# Side-chain replacements in a parvalbumin minibinder

The starting design was an 86-residue helical minibinder, modelled with its second and third helices lying against parvalbumin, a small calcium-binding protein, here from a cartilaginous fish. Nothing was measured in the lab: all structures and binding effects below are computational predictions.

Target sequence: MGITDYLDAGDVAAALAQCKAADSFSFKQFCATSGLAKKSSDTVNKIFNIIDEDGSGYIEAKELKFFLQNFSSDARELGDSEIKTVLSAMGMSDDGKMNATEFQKLVSA

Starting binder sequence: SEERLEREIEKLIEIVRKMIAIAPPEIRPYFEYAIDLLRHGEKRLPLALALFQKLQRNYADISPEIDKNIAEIIEKLKELIHEHHQ

The two are predicted to dock like this:
Amino acid sequence: MGITDYLDAGDVAAALAQCKAADSFSFKQFCATSGLAKKSSDTVNKIFNIIDEDGSGYIEAKELKFFLQNFSSDARELGDSEIKTVLSAMGMSDDGKMNATEFQKLVSA
Amino acid sequence: SEERLEREIEKLIEIVRKMIAIAPPEIRPYFEYAIDLLRHGEKRLPLALALFQKLQRNYADISPEIDKNIAEIIEKLKELIHEHHQ
Repeated sequence: MGITDYLDAGDVAAALAQCKAADSFSFKQFCATSGLAKKSSDTVNKIFNIIDEDGSGYIEAKELKFFLQNFSSDARELGDSEIKTVLSAMGMSDDGKMNATEFQKLVSA
Repeated sequence: SEERLEREIEKLIEIVRKMIAIAPPEIRPYFEYAIDLLRHGEKRLPLALALFQKLQRNYADISPEIDKNIAEIIEKLKELIHEHHQ
């Protein structure tokens, strides 16, 4: 089961279109447009586990770099400033890691 | 045939390009992404269809020309997807 089994394909396409340009990514906007912000915490957790490729329990900068590619394999990589912005939104007390609870809070913010 | 499919897709891309020229700024990125999807050929037609269907639902009354062209693109994409999977 891939991420697109949990989200409407049109919503995902629209979200990818909004952030196609370099440095245009906003996590809040992406979650709103893709419909992820309205999904149950169970669904959001399943999506977290797909993004957490190595099963570490954390999304790190390396997974965030390829965040959009989880939704479409030919999507662009996130830039360093975009990654830093996402990680800083969590209050920046951790060293570039986001656990499932933090992901839930960021998705619903 | 694949040559016919490619010609039909190019016609769709041309229609989308014309819409970009008159599109409000807030929807232009959707049309630009749609062209990228169509350029992947048959592989991305279902995703392109889903995008245009979302645009039709969410962006009514943009202009008569854009509304009409979105509806035509949706019907053509449905036709191409069905025809090629037969």

On the binder's second helix, Y30 and Y33 rested on a target helix, between A13 and K20. Binder D36 formed a salt bridge with target K20, and binder H40 hydrogen-bonded to D74 in a target loop. On the third helix, R44 reached the same loop, while L47, A50, L51 and K54 lay along the alanine-rich target stretch from A9 to A14.

Each step made one replacement in the binder and was compared with the parent sequence, meaning the best design up to that point.

## Step 1: L51F

L51, on the binder's third helix, sat against target A13 and A14. Taken on its own, replacing it with phenylalanine appeared to strongly disfavor binding in the prediction.

The variant could not be placed reliably on the target and was dropped. Alanines let a partner come close to the helix backbone, which may have left too little room for a rigid ring.

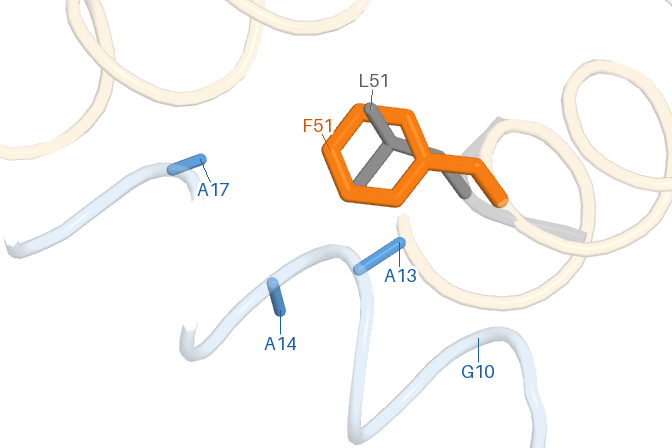
L51F beside target G10, A13, A14 and A17, with the old side chain in gray, the new one in orange and target residues in blue. Each close-up shows one of several predicted models, with close polar atoms joined by dashes; a bond that most other predictions lack is treated as absent in the text.

## Step 2: Y30N

Binder Y30, on the second helix, covered target A14, A17 and Q18 and hydrogen-bonded to Q18. After Y30N, predicted binding deteriorated sharply.

No dependable bound arrangement emerged, and the tyrosine stayed. Asparagine can form hydrogen bonds too, but it is much shorter and probably could not replace the ring's broad cover of the alanines.

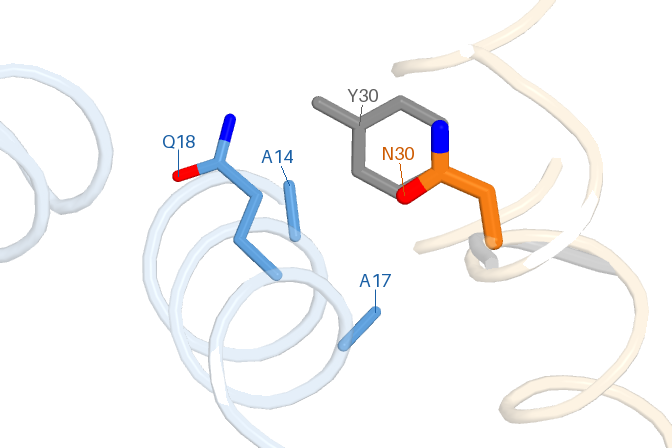
Y30N laid onto the parent's pose, near target A14, A17 and Q18.

## Step 3: K54D

K54, on the binder's third helix, lay across target G10, D11 and A14, forming a salt bridge with D11. The K54D variant was predicted to be severely impaired in binding.

Its position on the target was uncertain, and it was set aside. Reversing the charge likely turned an attraction to target D11 into a repulsion, with target D8 also nearby.

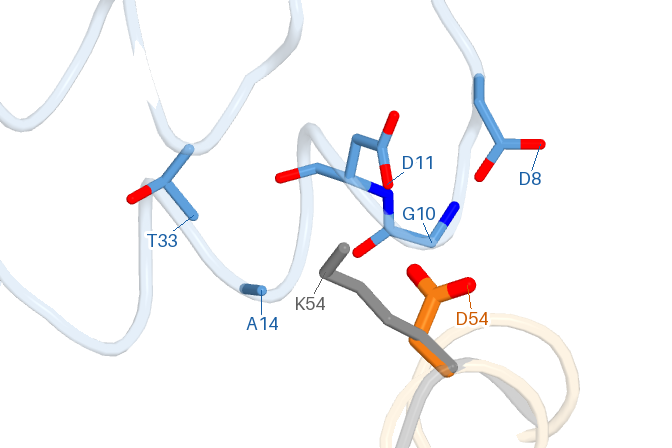
K54D laid onto the parent's pose, near target D8, G10, D11 and A14.

## Step 4: L47F

Binder L47, on the third helix, touched target A9 and A13. The L47F variant was predicted to bind more tightly than the parent sequence.

Phenylalanine kept those contacts and also reached target V12 and L16. It plausibly fitted this nonpolar patch better than leucine had, shielding greasy surface from water. L47F was carried forward.

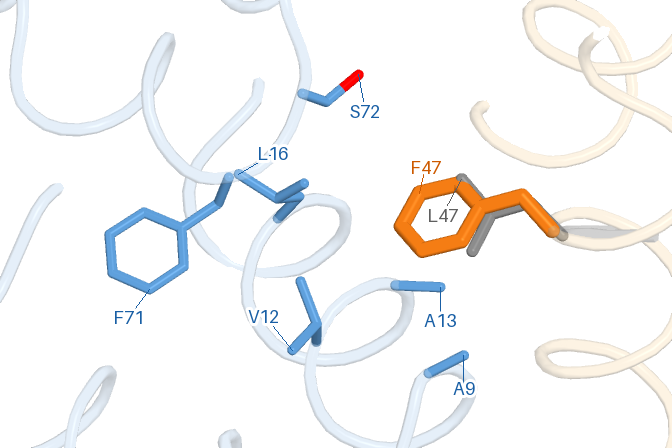
L47F among target A9, V12, A13, L16, F71 and S72.

## Step 5: F47W

The binder's new F47 rested against target A9, V12, A13 and L16. By itself, a change to tryptophan appeared to weigh heavily against predicted binding.

The model gave no trustworthy complex, so F47 remained. Tryptophan is also aromatic and largely nonpolar, which suggests that its double ring was too bulky for the space.

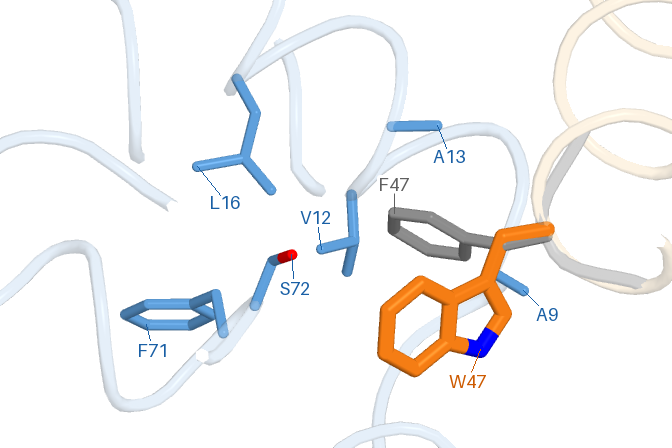
F47W laid onto the parent's pose, near target A9, V12, A13 and L16.

## Step 6: F47M

Methionine was tried in place of the same phenylalanine, which spanned target A9, V12, A13 and L16. Computed binding improved after F47M.

M47 touched only target V12 and A13, so the contacts alone do not explain the gain. A flexible, unbranched chain may settle onto this nonpolar surface with less strain than either leucine or a ring. M47 became part of the parent sequence.

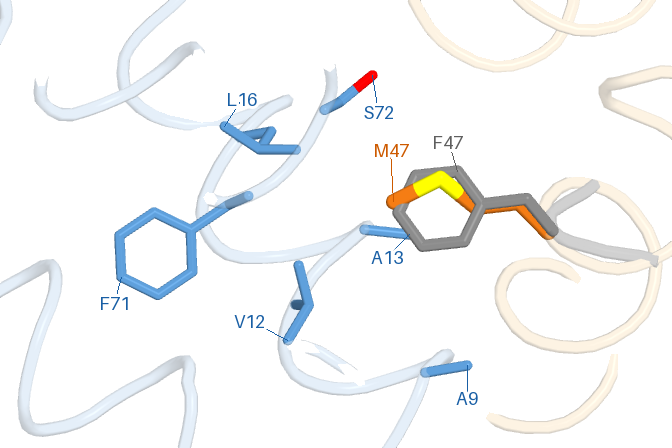
F47M among target A9, V12, A13, L16, F71 and S72.

## Step 7: L51F

Phenylalanine again replaced binder L51, the neighbor of target A13 and A14, this time with methionine one helical turn away. In modelled binding, the variant was badly impaired.

It again lacked a reliable placement, and leucine was retained. The flexible residue at position 47 apparently did not make room for a ring at 51.

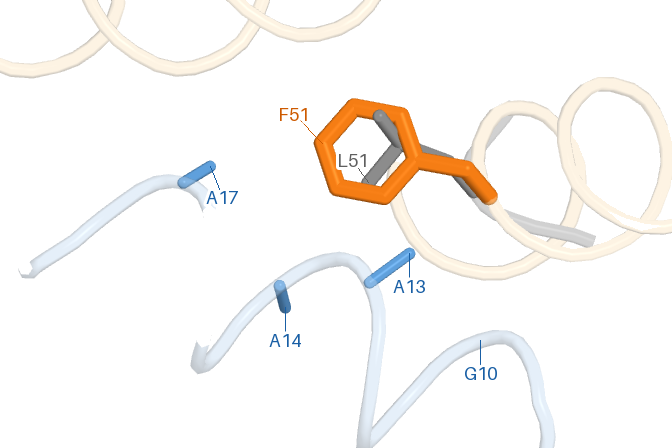
L51F laid onto the parent's pose, near target G10, A13, A14 and A17.

## Step 8: A50Y

A50, on the binder's third helix, sat against target A9. The A50Y variant was expected to bind far less tightly than the parent sequence.

The prediction did not settle on a bound structure, and the variant was dropped. Where alanine meets alanine, the helices are close, and a tyrosine would probably have wedged them apart.

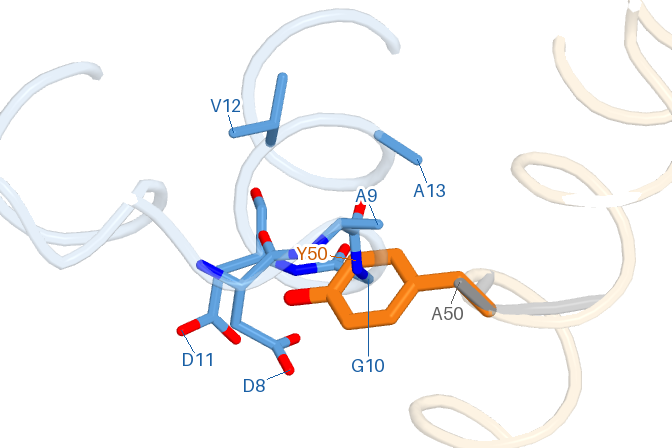
A50Y laid onto the parent's pose, near target residues D8 through A13.

## Step 9: Y33E

Binder Y33, on the second helix, spread over target A13, L16, A17 and K20. Taken alone, Y33E appeared to strongly disfavor computed binding.

Glutamate formed a salt bridge with target K20 and still touched A17, but lost A13 and L16. Binder D36 also stopped packing against K20. The new charge pair seemingly could not make up for the lost nonpolar cover, and Y33 was kept.

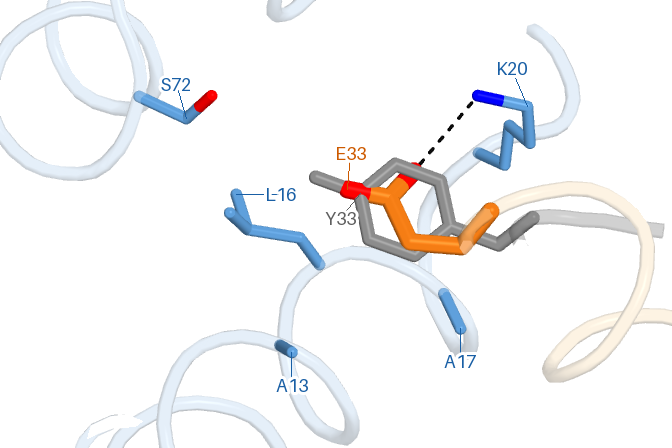
Y33E beside target A13, L16, A17, K20 and S72.

## Step 10: A50T

Threonine replaced binder A50, whose methyl group met target A9. Predicted binding fell steeply after this replacement.

The binder had no well-defined position on the target, and alanine stayed. Threonine is only modestly larger, but it branches next to the backbone, which may both crowd a close contact and suit the helix poorly.

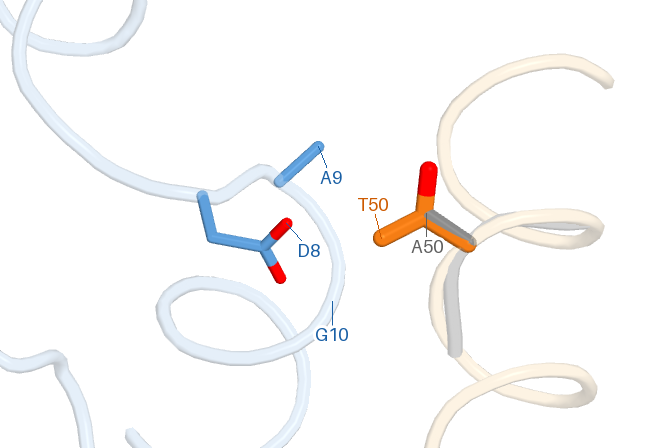
A50T laid onto the parent's pose, near target D8, A9 and G10.

## Step 11: M47R

Binder M47 lay against target V12 and A13. With arginine there, the variant's predicted binding was greatly impaired.

No credible complex was obtained, and the parent sequence stood. Arginine is long and flexible like methionine, but its charged tip would likely be costly to bury against valine and alanine.

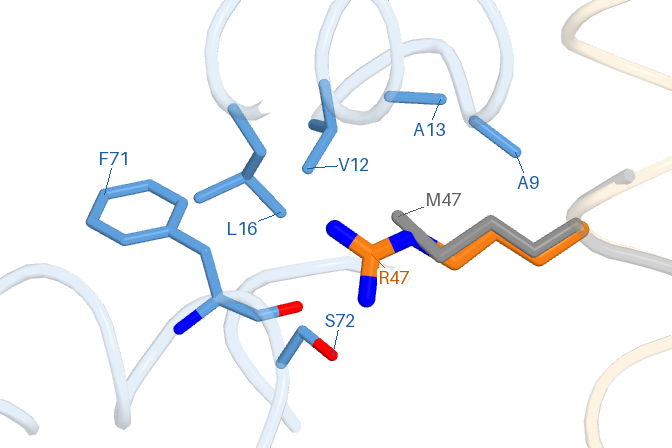
M47R laid onto the parent's pose, near target A9, V12, A13 and L16.

## Step 12: A50Q

Binder A50, opposite target A9, was changed to glutamine. This variant was computed to bind much more weakly than the parent sequence.

Its placement was too uncertain to read contacts from, and it was discarded. Glutamine is generally comfortable in helices, so its size or polarity seems a likelier cause than damage to the helix.

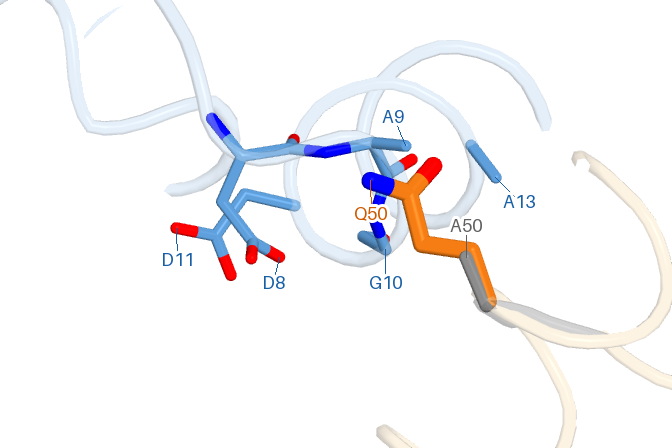
A50Q laid onto the parent's pose, near target D8, A9, G10, D11 and A13.

## Step 13: Y30V

Valine replaced binder Y30, which lay over target A14, A17 and Q18 and hydrogen-bonded to the glutamine. On its own, Y30V appeared highly unfavorable for modelled binding.

The bound arrangement was unresolved, and tyrosine remained. With both a small polar and a small nonpolar residue faring poorly, the position probably depends on tyrosine's reach and flat face, perhaps along with its hydrogen bond.

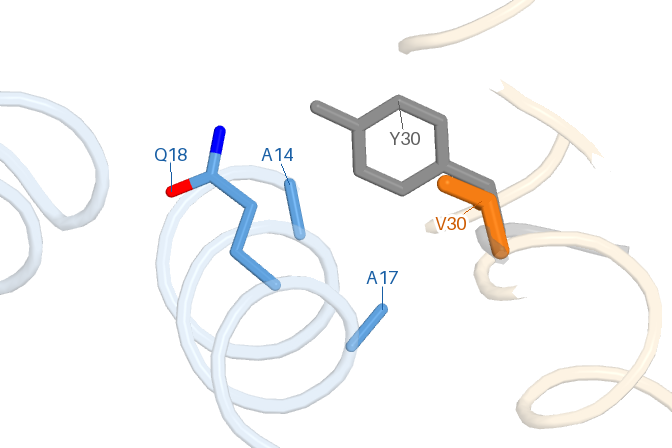
Y30V laid onto the parent's pose, near target A14, A17 and Q18.

## Step 14: M47E

Glutamate took the place of binder M47, next to target V12 and A13. Expected binding deteriorated greatly after M47E.

The variant found no convincing seat on the target and was not kept. As with arginine, the likely problem was a charge stripped of water against a nonpolar patch.

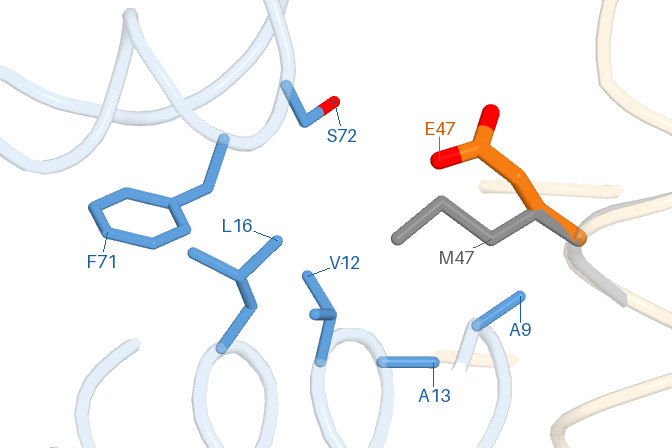
M47E laid onto the parent's pose, near target A9, V12, A13 and L16.

## Step 15: L51V

Binder L51, resting on target A13 and A14, was shortened to valine. The variant was heavily impaired in predicted binding.

The model could not position it with confidence, so L51 stayed. Valine may fall short of the alanines, and it is less favorable in a helix. Together with L51F, this suggested that shape mattered here as well as nonpolar character.

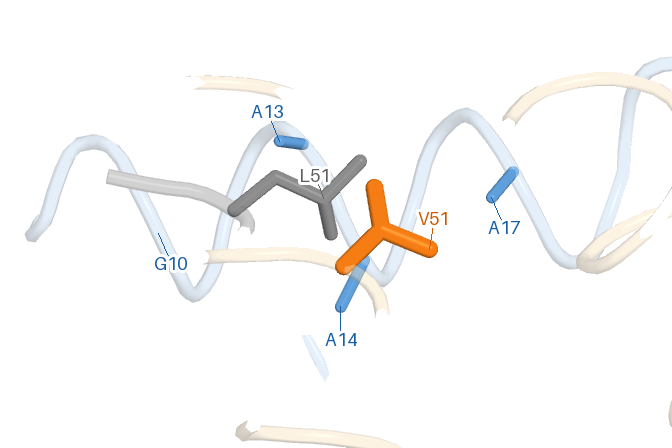
L51V beside target G10, A13, A14 and A17.

## Step 16: R44N

R44, on the binder's third helix, hydrogen-bonded to target S73 and formed a salt bridge with D74. The R44N variant was predicted to bind about as tightly as the parent sequence.

Asparagine traded those interactions for a hydrogen bond to target D74, and binder Y33 lost its contact with target K20. The salt bridge may have contributed little, as is common where water competes for charged groups. With no clear gain, R44 was retained.

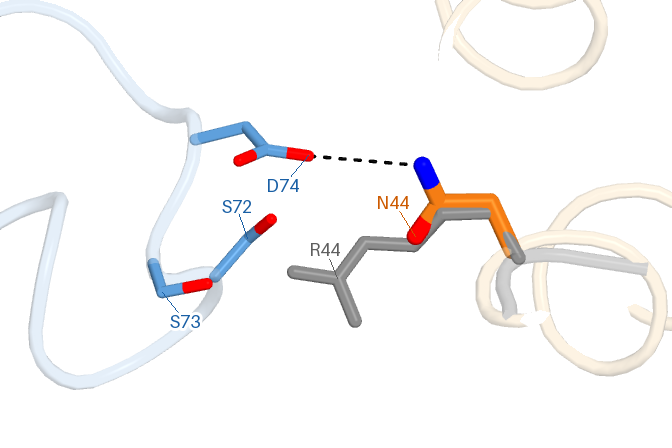
R44N beside target S72, S73 and D74.

## Step 17: K54Y

Binder K54 still lay along target G10, D11 and A14, pairing its charge with D11. Taken on its own, K54Y appeared to favor binding in the prediction.

Tyrosine touched the same residues without the salt bridge, while binder R57 gained one to target D11. The ring likely suited the flat surface left by glycine and alanine, with arginine taking over the charge pairing. K54Y joined M47 in the parent sequence.

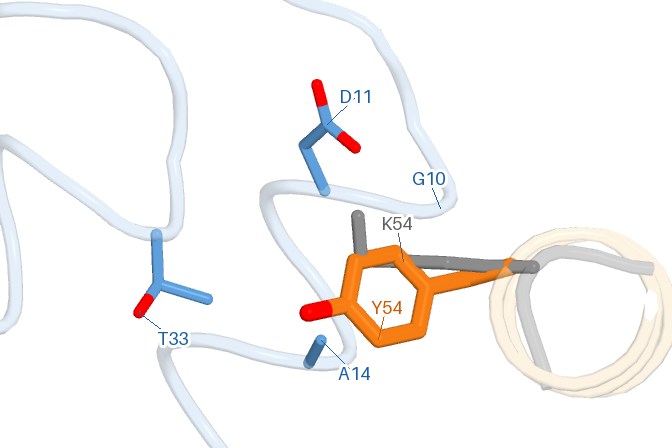
K54Y beside target G10, D11, A14 and T33.

## Step 18: A50N

In the updated parent sequence, asparagine replaced binder A50 at its contact with target A9. Modelled binding deteriorated after A50N.

N50 still touched target A9, but binder Y33 lost target A13, and binder H40 lost its hydrogen bond to target D74. The extra bulk may have shifted the binder enough to loosen contacts on its second helix. Alanine was kept.

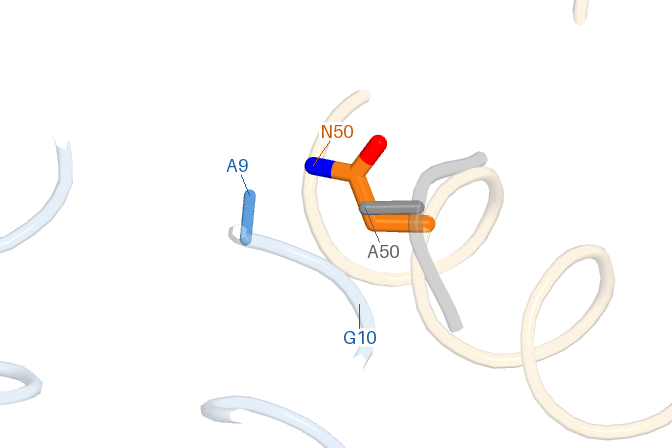
A50N beside target A9 and G10.

## Step 19: M47R

With Y54 in place, binder M47 touched only target A13, and arginine was tried there again. The variant's computed binding was severely impaired.

No reliable complex emerged, and methionine remained. The tyrosine at position 54 apparently could not offset a charge on the nonpolar patch.

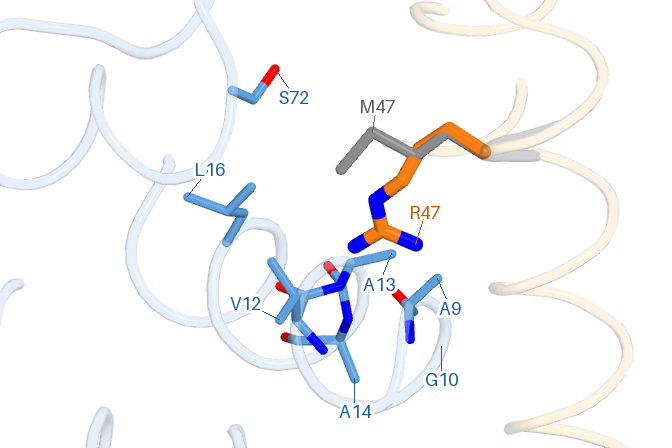
M47R laid onto the parent's pose, near target A9, G10, V12, A13, A14 and L16.

## The resulting design: L47M+K54Y

The best design overall carried L47M+K54Y, having reached methionine by way of phenylalanine. It was predicted to bind far better than the start, and its interface was modelled with confidence. In that model, binder R57 formed salt bridges with target D8 and D11.

Final binder sequence: SEERLEREIEKLIEIVRKMIAIAPPEIRPYFEYAIDLLRHGEKRLPMALALFQYLQRNYADISPEIDKNIAEIIEKLKELIHEHHQ

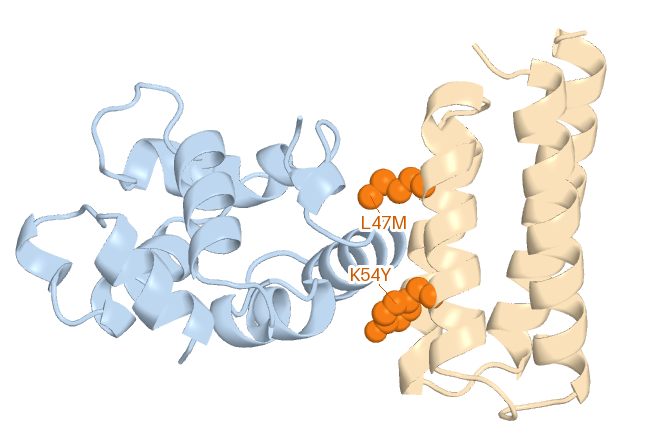
The final complex, with the target in pale blue, the binder in pale orange and the changed side chains, M47 and Y54, as orange spheres.

## What this target wants from a binder

The predictions favor closely fitted cover of the target's alanine-rich helix from A9 to K20. Tyrosines at binder positions 30, 33 and 54 supply broad faces for that surface, and the smaller or acidic residues tried there all fared much worse.

Binder positions 47, 50 and 51 appear to need nonpolar side chains of particular shapes. At 47, the predictions favor methionine, then phenylalanine, then leucine, and argue against tryptophan or either charge. At 50, alanine outranked every larger residue tried. At 51, leucine was preferred to both phenylalanine and valine.

Around this core, the favored design pairs binder D36 with target K20, binder H40 and R44 with the target loop at D74, and binder R57 with target D8 and D11. Of these binder positions, only 44 was varied, and it tolerated asparagine. Overall, the predictions favor keeping charges at the rim, avoiding an acid opposite target D11, and adding no bulk at binder position 50, where the helices meet closely.